Interviewer: The target is a diguanylate cyclase from Corallincola.

Target sequence: MIRFCFRFLSQITANQWSAALDRKVVVLNTSNIPADEKKRLAALKLATIDELTGTGNRLGFIFLAQHMLNLCARQGAPATLVYFELDGLNGPEGTQQNLHTLKLFAEQMRKTFRISDMTARMSSNQFVVLLTNTPLAHAELVLEKFHENINAITDEQEVNRLSFAAGIAGFFPNRSTDIEDLITEASAQIYPHHLHMAQRA

Starting minibinder: SNDLEIYKLETKLDGLEAKLQLNELFKEFVKGEYKHQKEYGGDPDSEDYYTEEEYKEIMEDFKEQKKDLKEKIKEIKKELKERRKQ

Predicted starting complex, target first:
């Protein structure tokens, strides 16, 4: 599992997640592979990738990030989860302007975060990154750089102001290895009021 | 309310069942890749190449995760059954 997760994650960025799976389809076609293997690859792509942005989807992220946290725990390595919620999406989610904004955000995640970092779209306007081998203090610097990159694009493109709220949660040795705990902690920083409601429910 | 707890458990159950299906899908994908590698050879320097030891380790990890997910699903189904009687 460790080497599989590392190999798969080295191919998973916003732009590379879909491309890595597509490269395997091309190899299978040129290698005269049975149709059932091509079908399994297509099913895997549909199950793990957000087709709009090319990032991982929620299911693919939770599955693979859980394995990465288990690896970090065994190696005594830190990791940091950053949870994003986009502001400024105008009107219904399916509008062309909203779709363009989502794609731009995902593109900036790809340009800012390393190939070894895991990016995903968690919902209509929420994104996540797991920064591997990255303690909390270093993740804060990476997040600051991401803020700068987003602001630079907003100014250059003259798009509707692209802004986001972010929450951050550090994984360190002897902490729970449940990825859902990190997600809950990071997302709660965006919505302190929603955290109180969730804890009661 | 009991209805809210049932809704939360149903949502958690759906998530666990989806993870189980994904675990099996990844397992079959790796199994297919290894079978192809053994039949047609592969490039040992490729990122996609599996040693026999790596393959066995990966398959054991999928097996362990399947067992864990099934146990969690069983526990939630049991609690749902009890709450739905109320």
């Amino acid at each position: 599992m460790i080497r599989f997760c590392f190999r798969f994650l080295s191919q998973i960025t916003a732009n590379q997640w879909s491309a890595a799976l597509d490269r395997k389809v091309v190899v299978l076609n040129t290698s005269n592979i049975p149709a059932d293997e091509k079908k399994r690859l297509a099913a895997l792509k549909l199950a793990t990738i957000d087709e709009l942005t090319g990032t991982g989807n929620r299911l693919g992220f939770i599955f693979l990030a859980q394995h990465m946290l288990n690896l970090c725990a065994r190696q005594g390595a830190p990791a940091t989860l950053v949870y994003f919620e986009l502001d400024g999406l105008n009107g219904p989610e399916g509008t062309q302007q909203n779709l363009h904004t989502l794609k731009l955000f995902a593109e900036q995640m790809r340009k800012t975060f390393r190939i070894s970092d895991m990016t995903a779209r968690m919902s209509s306007n929420q994104f996540v990154v797991l920064l591997t081998n990255t303690p909390l203090a270093h993740a804060e610097l990476v997040l600051e750089k991401f803020h700068e990159n987003i602001n630079a694009i907003t100014d250059e493109q003259e798009v509707n102001r692209l802004s986001f709220a972010a929450g951050i949660a550090g994984f360190f040795p002897n902490r729970s290895t449940d990825i859902e705990d990190l997600i809950t902690e990071a997302s709660a920083q965006i919505y302190p009021h929603h955290l109180h409601m969730a804890q009661r429910a | 309310s009991n209805d809210l707890e049932i809704y939360k458990l149903e949502t958690k159950l759906d998530g666990l069942e989806a993870k189980l299906q994904l675990n099996e899908l990844f397992k079959e994908f790796v199994k297919g890749e290894y079978k192809h590698q053994k039949e047609y050879g592969g490039d040992p320097d490729s990122e996609d190449y599996y040693t026999e030891e790596e393959y066995k380790e990966i398959m054991e990890d999928f097996k362990e995760q399947k067992k864990d997910l099934k146990e969690k699903i069983k526990e939630i189904k049991k609690e749902l059954k009890e709450r739905r009687k109320q």

Designer: Every structure and binding effect discussed here is computed rather than measured.

Interviewer: What does D3E do in the binder's first helix?

Designer: Predicted affinity is about the same. Neither acidic side chain keeps a contact with the target. A salt bridge from binder D48 to target K24 disappears without evident cost, and the starting design stays.

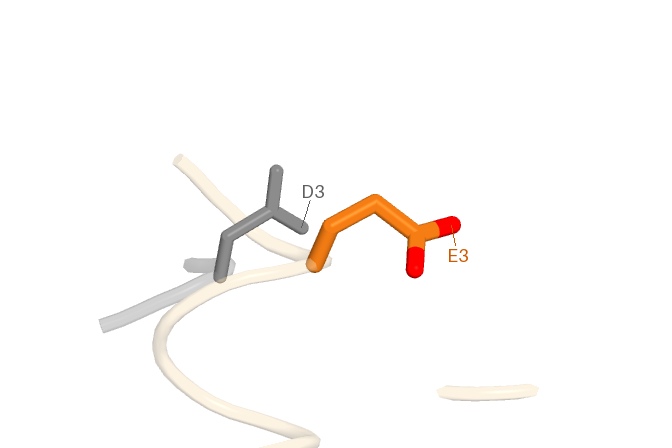
D3E, with the old side chain gray and the new one orange; target residues, blue in other close-ups, are too distant to appear. The close-ups each come from a single predicted structure, whose polar contacts are dashed; the text counts only contacts that most of the models share.

Interviewer: And F29L, further along that helix?

Designer: It is predicted to bind more weakly. F29 rests against target K24, L41 and L44, whereas the mutant cannot be placed reliably. Leucine may be too small to replace the ring, so phenylalanine stays.

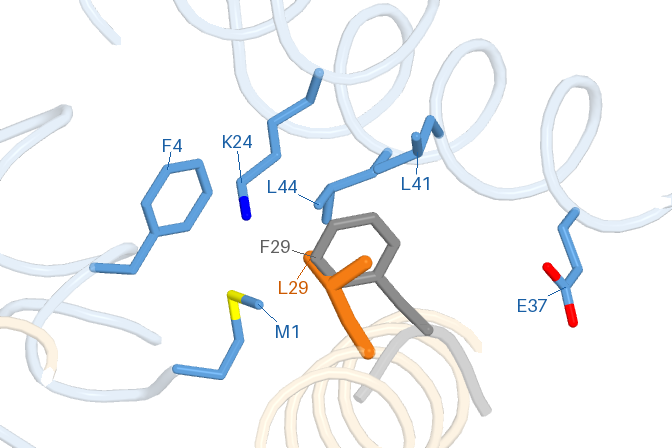
F29L beside target F4, K24, L41 and L44.

Interviewer: How about L22I, also in the first helix?

Designer: The calculation disfavors it. L22 touches target T48, L59 and F63, but isoleucine yields no dependable binding arrangement. Its branch next to the backbone may fit this helical site poorly, and the change is dropped.

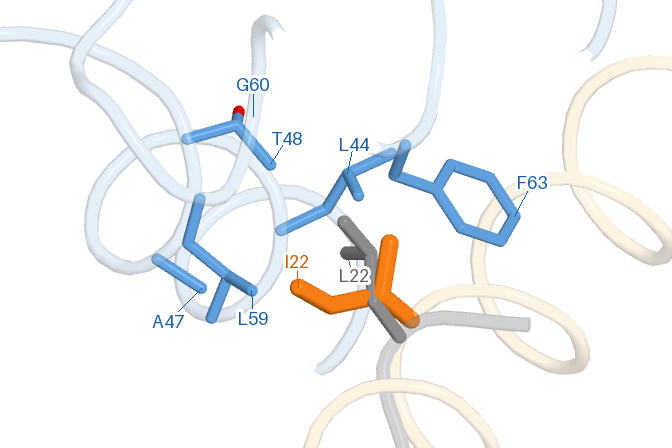
L22I with target T48, L59 and F63.

Interviewer: What happens when E33K reverses a charge on that helix?

Designer: The predicted effect is neutral, so glutamate stays. E33 forms a salt bridge with target K24, while lysine pairs with target E37. One bridge plausibly substitutes for the other, although binder D61 also loses its hydrogen bond to the backbone of target M1.

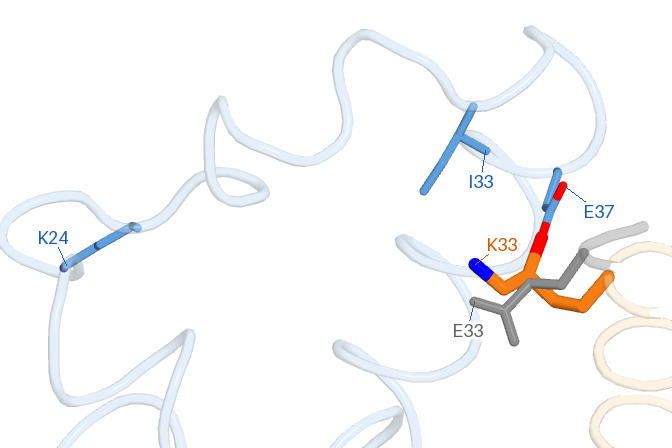
E33K near target K24, I33 and E37.

Interviewer: What about A18L in the first helix?

Designer: This mutant is a poorer predicted binder and is set aside. Alanine lies against target L59, and with leucine the binder's placement becomes uncertain. Crowding is a possible cause.

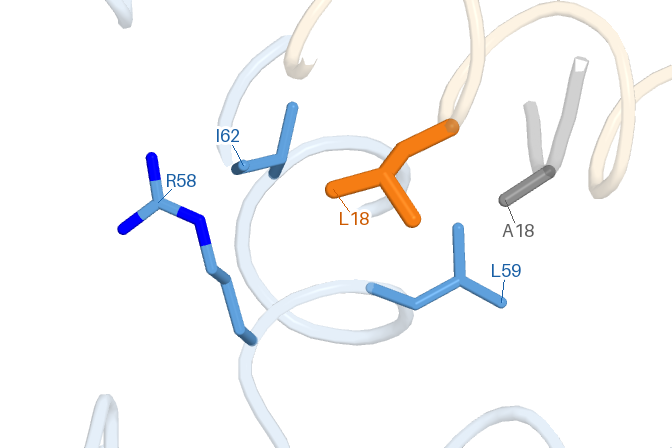
A18L alongside target R58, L59 and I62.

Interviewer: And E47A, in the binder's loop?

Designer: The predicted effect is negative, so E47 remains. Its backbone hydrogen bond to target R7 gives way to simple packing. Binder F26 also loses target F4, and binder D61 and F62 lose their contacts with target M1. Alanine has the same backbone groups, so an altered loop shape may be responsible.

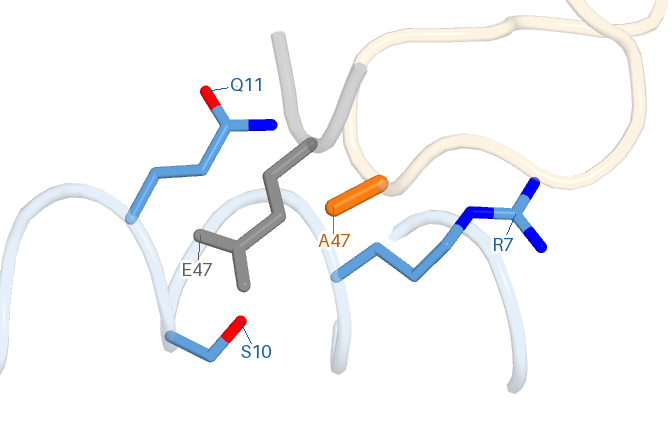
E47A near target R7, S10 and Q11.

Interviewer: Back in the first helix, how does F26Y fare?

Designer: Predicted affinity is lower. F26 nestles among target F4, F8, L44, T48, F63 and L64, while the tyrosine mutant has no trustworthy placement. This largely nonpolar pocket probably accommodates a hydroxyl poorly. Phenylalanine is retained.

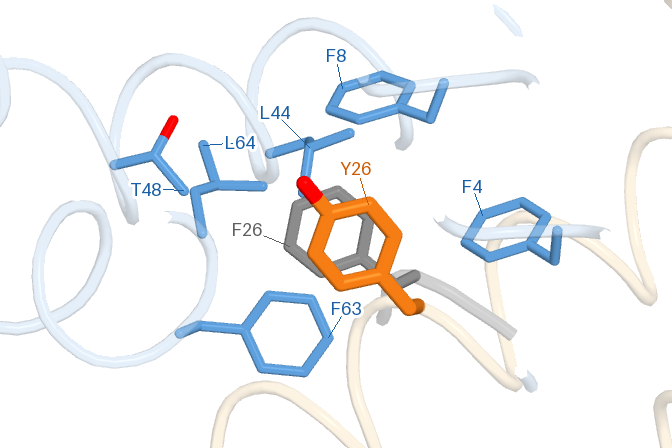
F26Y among target F4, F8, L44, T48, F63 and L64.

Interviewer: What does G15L do on the same helix?

Designer: It is predicted to bind far more tightly and becomes the best design so far. Glycine has no lasting target contact, but leucine reaches target I62, E180 and I183. The binder shifts, bringing its L4 and Y7 against target Y191, with Y7 also hydrogen bonding to target S187. Binder A18 leaves target L59, and binder L22 and F26 leave target T48. Leucine likely covers exposed nonpolar surface and may also steady the helix.

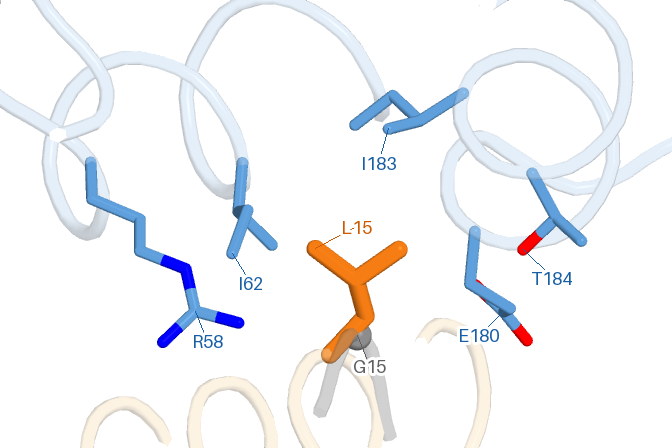
G15L near target I62, E180 and I183, with the old binder overlaid on the new pose.

Interviewer: With L15 in place, what about D61E in the second helix?

Designer: Predicted binding is essentially unchanged. Either acid forms a salt bridge with target R3, so the extra length seems to add nothing. D61 stays.

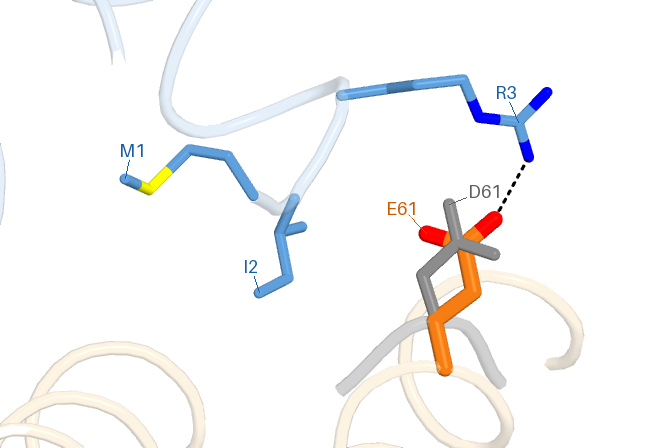
D61E beside target M1, I2 and R3.

Interviewer: And E33R in the first helix?

Designer: It is strongly disfavored by the calculation and is dropped. E33 bridges to target K24 despite lying near the like-charged target E37; arginine merely rests against E37. Binder Y40 loses target P34, and binder D61 trades target R3 for M1, while binder A18 regains target L59. Since lysine is tolerated in the starting design, charge reversal alone is an unlikely explanation. Arginine's bulkier tip may unsettle the fit.

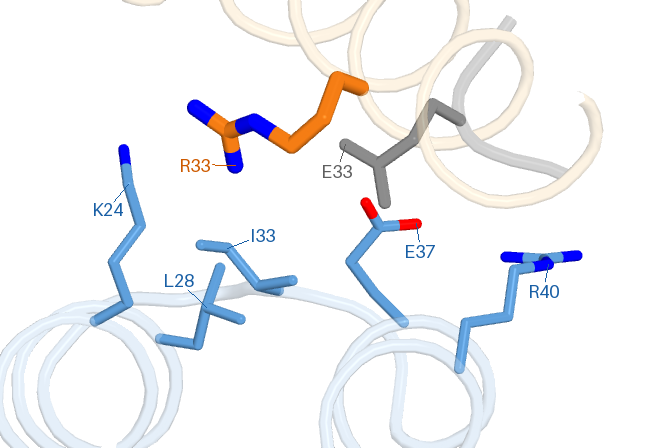
E33R with target K24, E37 and R40.

Interviewer: How does F29H compare with the best design so far?

Designer: It is a poorer predicted binder, so F29 stays. Phenylalanine here contacts target F4, F8, R40, L41 and L44, whereas histidine only grazes R40. Binder Y40, D48 and D61 also lose their links to target P34, K24 and R3, respectively. Together with F29L, this suggests the site needs both size and nonpolar character.

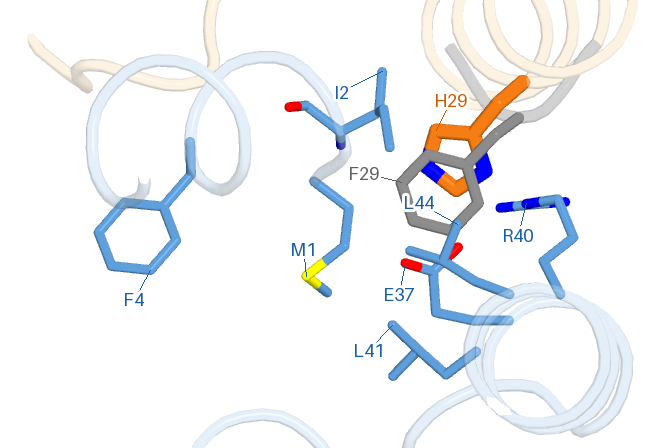
F29H among target F4, R40, L41 and L44.

Interviewer: What comes of K72H in the second helix?

Designer: The calculation shows no clear preference, and lysine remains. Its salt bridge to target D178 vanishes with histidine, as does the one between binder E33 and target K24. These pairs may contribute little overall, as is common for charges exposed to water.

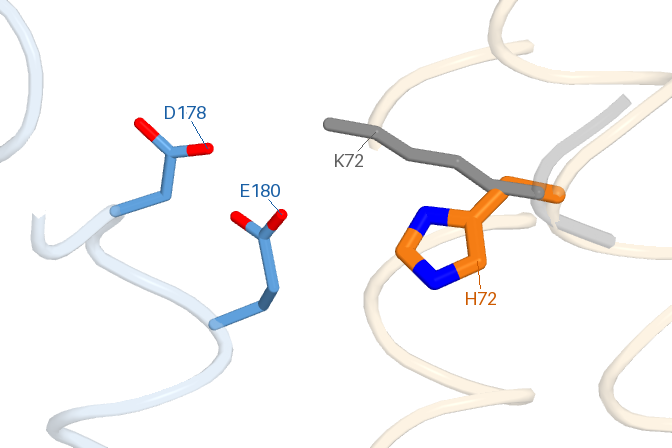
K72H near target D178 and E180.

Interviewer: And L22A in the first helix?

Designer: Predicted affinity is higher, making G15L+L22A the best design so far. Alanine keeps leucine's contacts with target L59 and F63 but gives up I62. Binder K19 now meets target Q66, binder F26 regains target T48, and binder F62 reaches target F63, though binder D61 loses its bridge to target R3. The smaller side chain may let its neighbors settle closer.

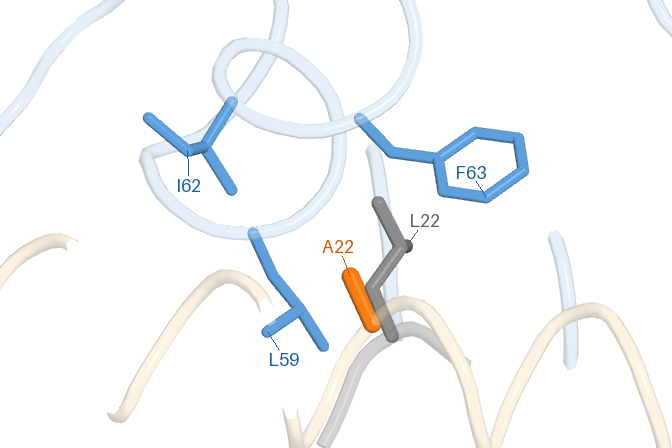
L22A beside target L59, I62 and F63.

Interviewer: What does E33K do in this new background?

Designer: Its predicted effect is again neutral, so it is not kept. Glutamate bridges to target K24 and R40, while lysine only brushes target E37 and R40. Binder F26 also exchanges target W17 for L64. Relief of repulsion from target E37 might offset the lost bridges.

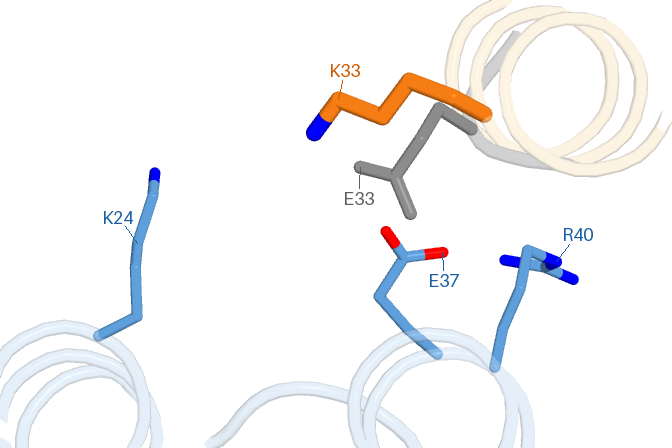
E33K alongside target K24, E37 and R40.

Interviewer: How about A22W?

Designer: That mutant is predicted to bind more weakly, and alanine stays. Tryptophan still touches target L59 and F63, but binder Q21, L25 and F26 lose target L59, A47 and T48, respectively, even as binder D61 recovers its bridge to target R3. The large ring probably props the helix away from the surface.

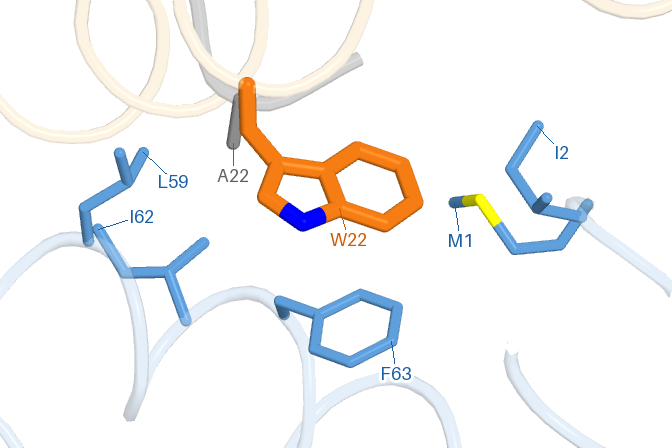
A22W with target L59, I62 and F63.

Interviewer: And H36L, in the first helix?

Designer: Predicted affinity hardly moves, so histidine is retained. Both side chains lie against target I33 and E37, suggesting that either supplies adequate packing. The backbone hydrogen bond from binder G32 to target R40 is lost without an apparent penalty.

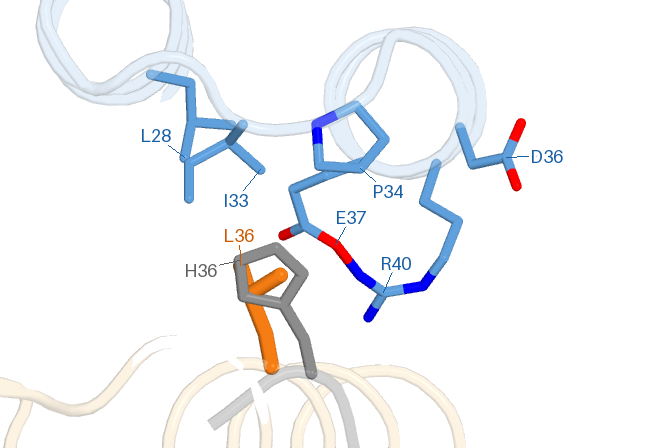
H36L near target I33, E37 and R40.

Interviewer: Which design is best overall?

Designer: G15L+L22A, which has a confidently modelled interface and is a far better predicted binder than the start.

Final sequence: SNDLEIYKLETKLDLLEAKLQANELFKEFVKGEYKHQKEYGGDPDSEDYYTEEEYKEIMEDFKEQKKDLKEKIKEIKKELKERRKQ

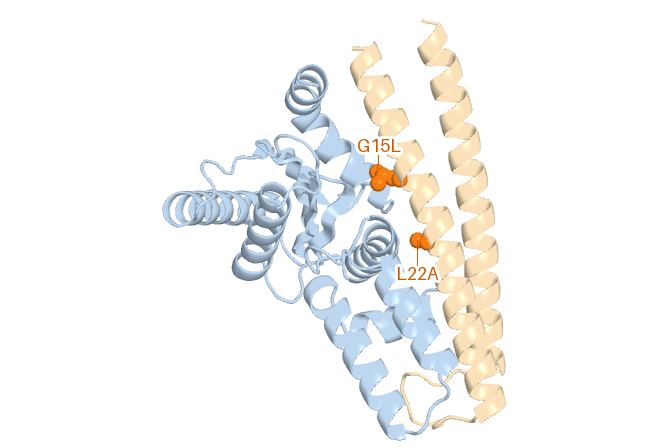
The final complex, with the target pale blue, the binder pale orange and the side chains changed by G15L+L22A as orange spheres.

Interviewer: What does this target want from a binder?

Designer: The predictions favor a first helix with nonpolar side chains sized to each site. That means leucine at 15 against target I62 and I183, and a small alanine at 22 against target L59 and F63. Phenylalanine is preferred at 26, among target F4, L44, T48 and F63, and at 29, beside target R40, L41 and L44. Binder L4 and Y7 extend the modelled interface to target Y191, while the loop backbone at E47 and Y49 holds target R7.

The calculations disfavor leucine at binder position 18, isoleucine or tryptophan at 22, a hydroxyl at 26, smaller or more polar side chains at 29, arginine at 33 and alanine at 47. They tolerate lysine at 33 and the changes tried at 3, 36, 61 and 72. Overall, predicted affinity appears to depend more on close nonpolar fit than on any single salt bridge.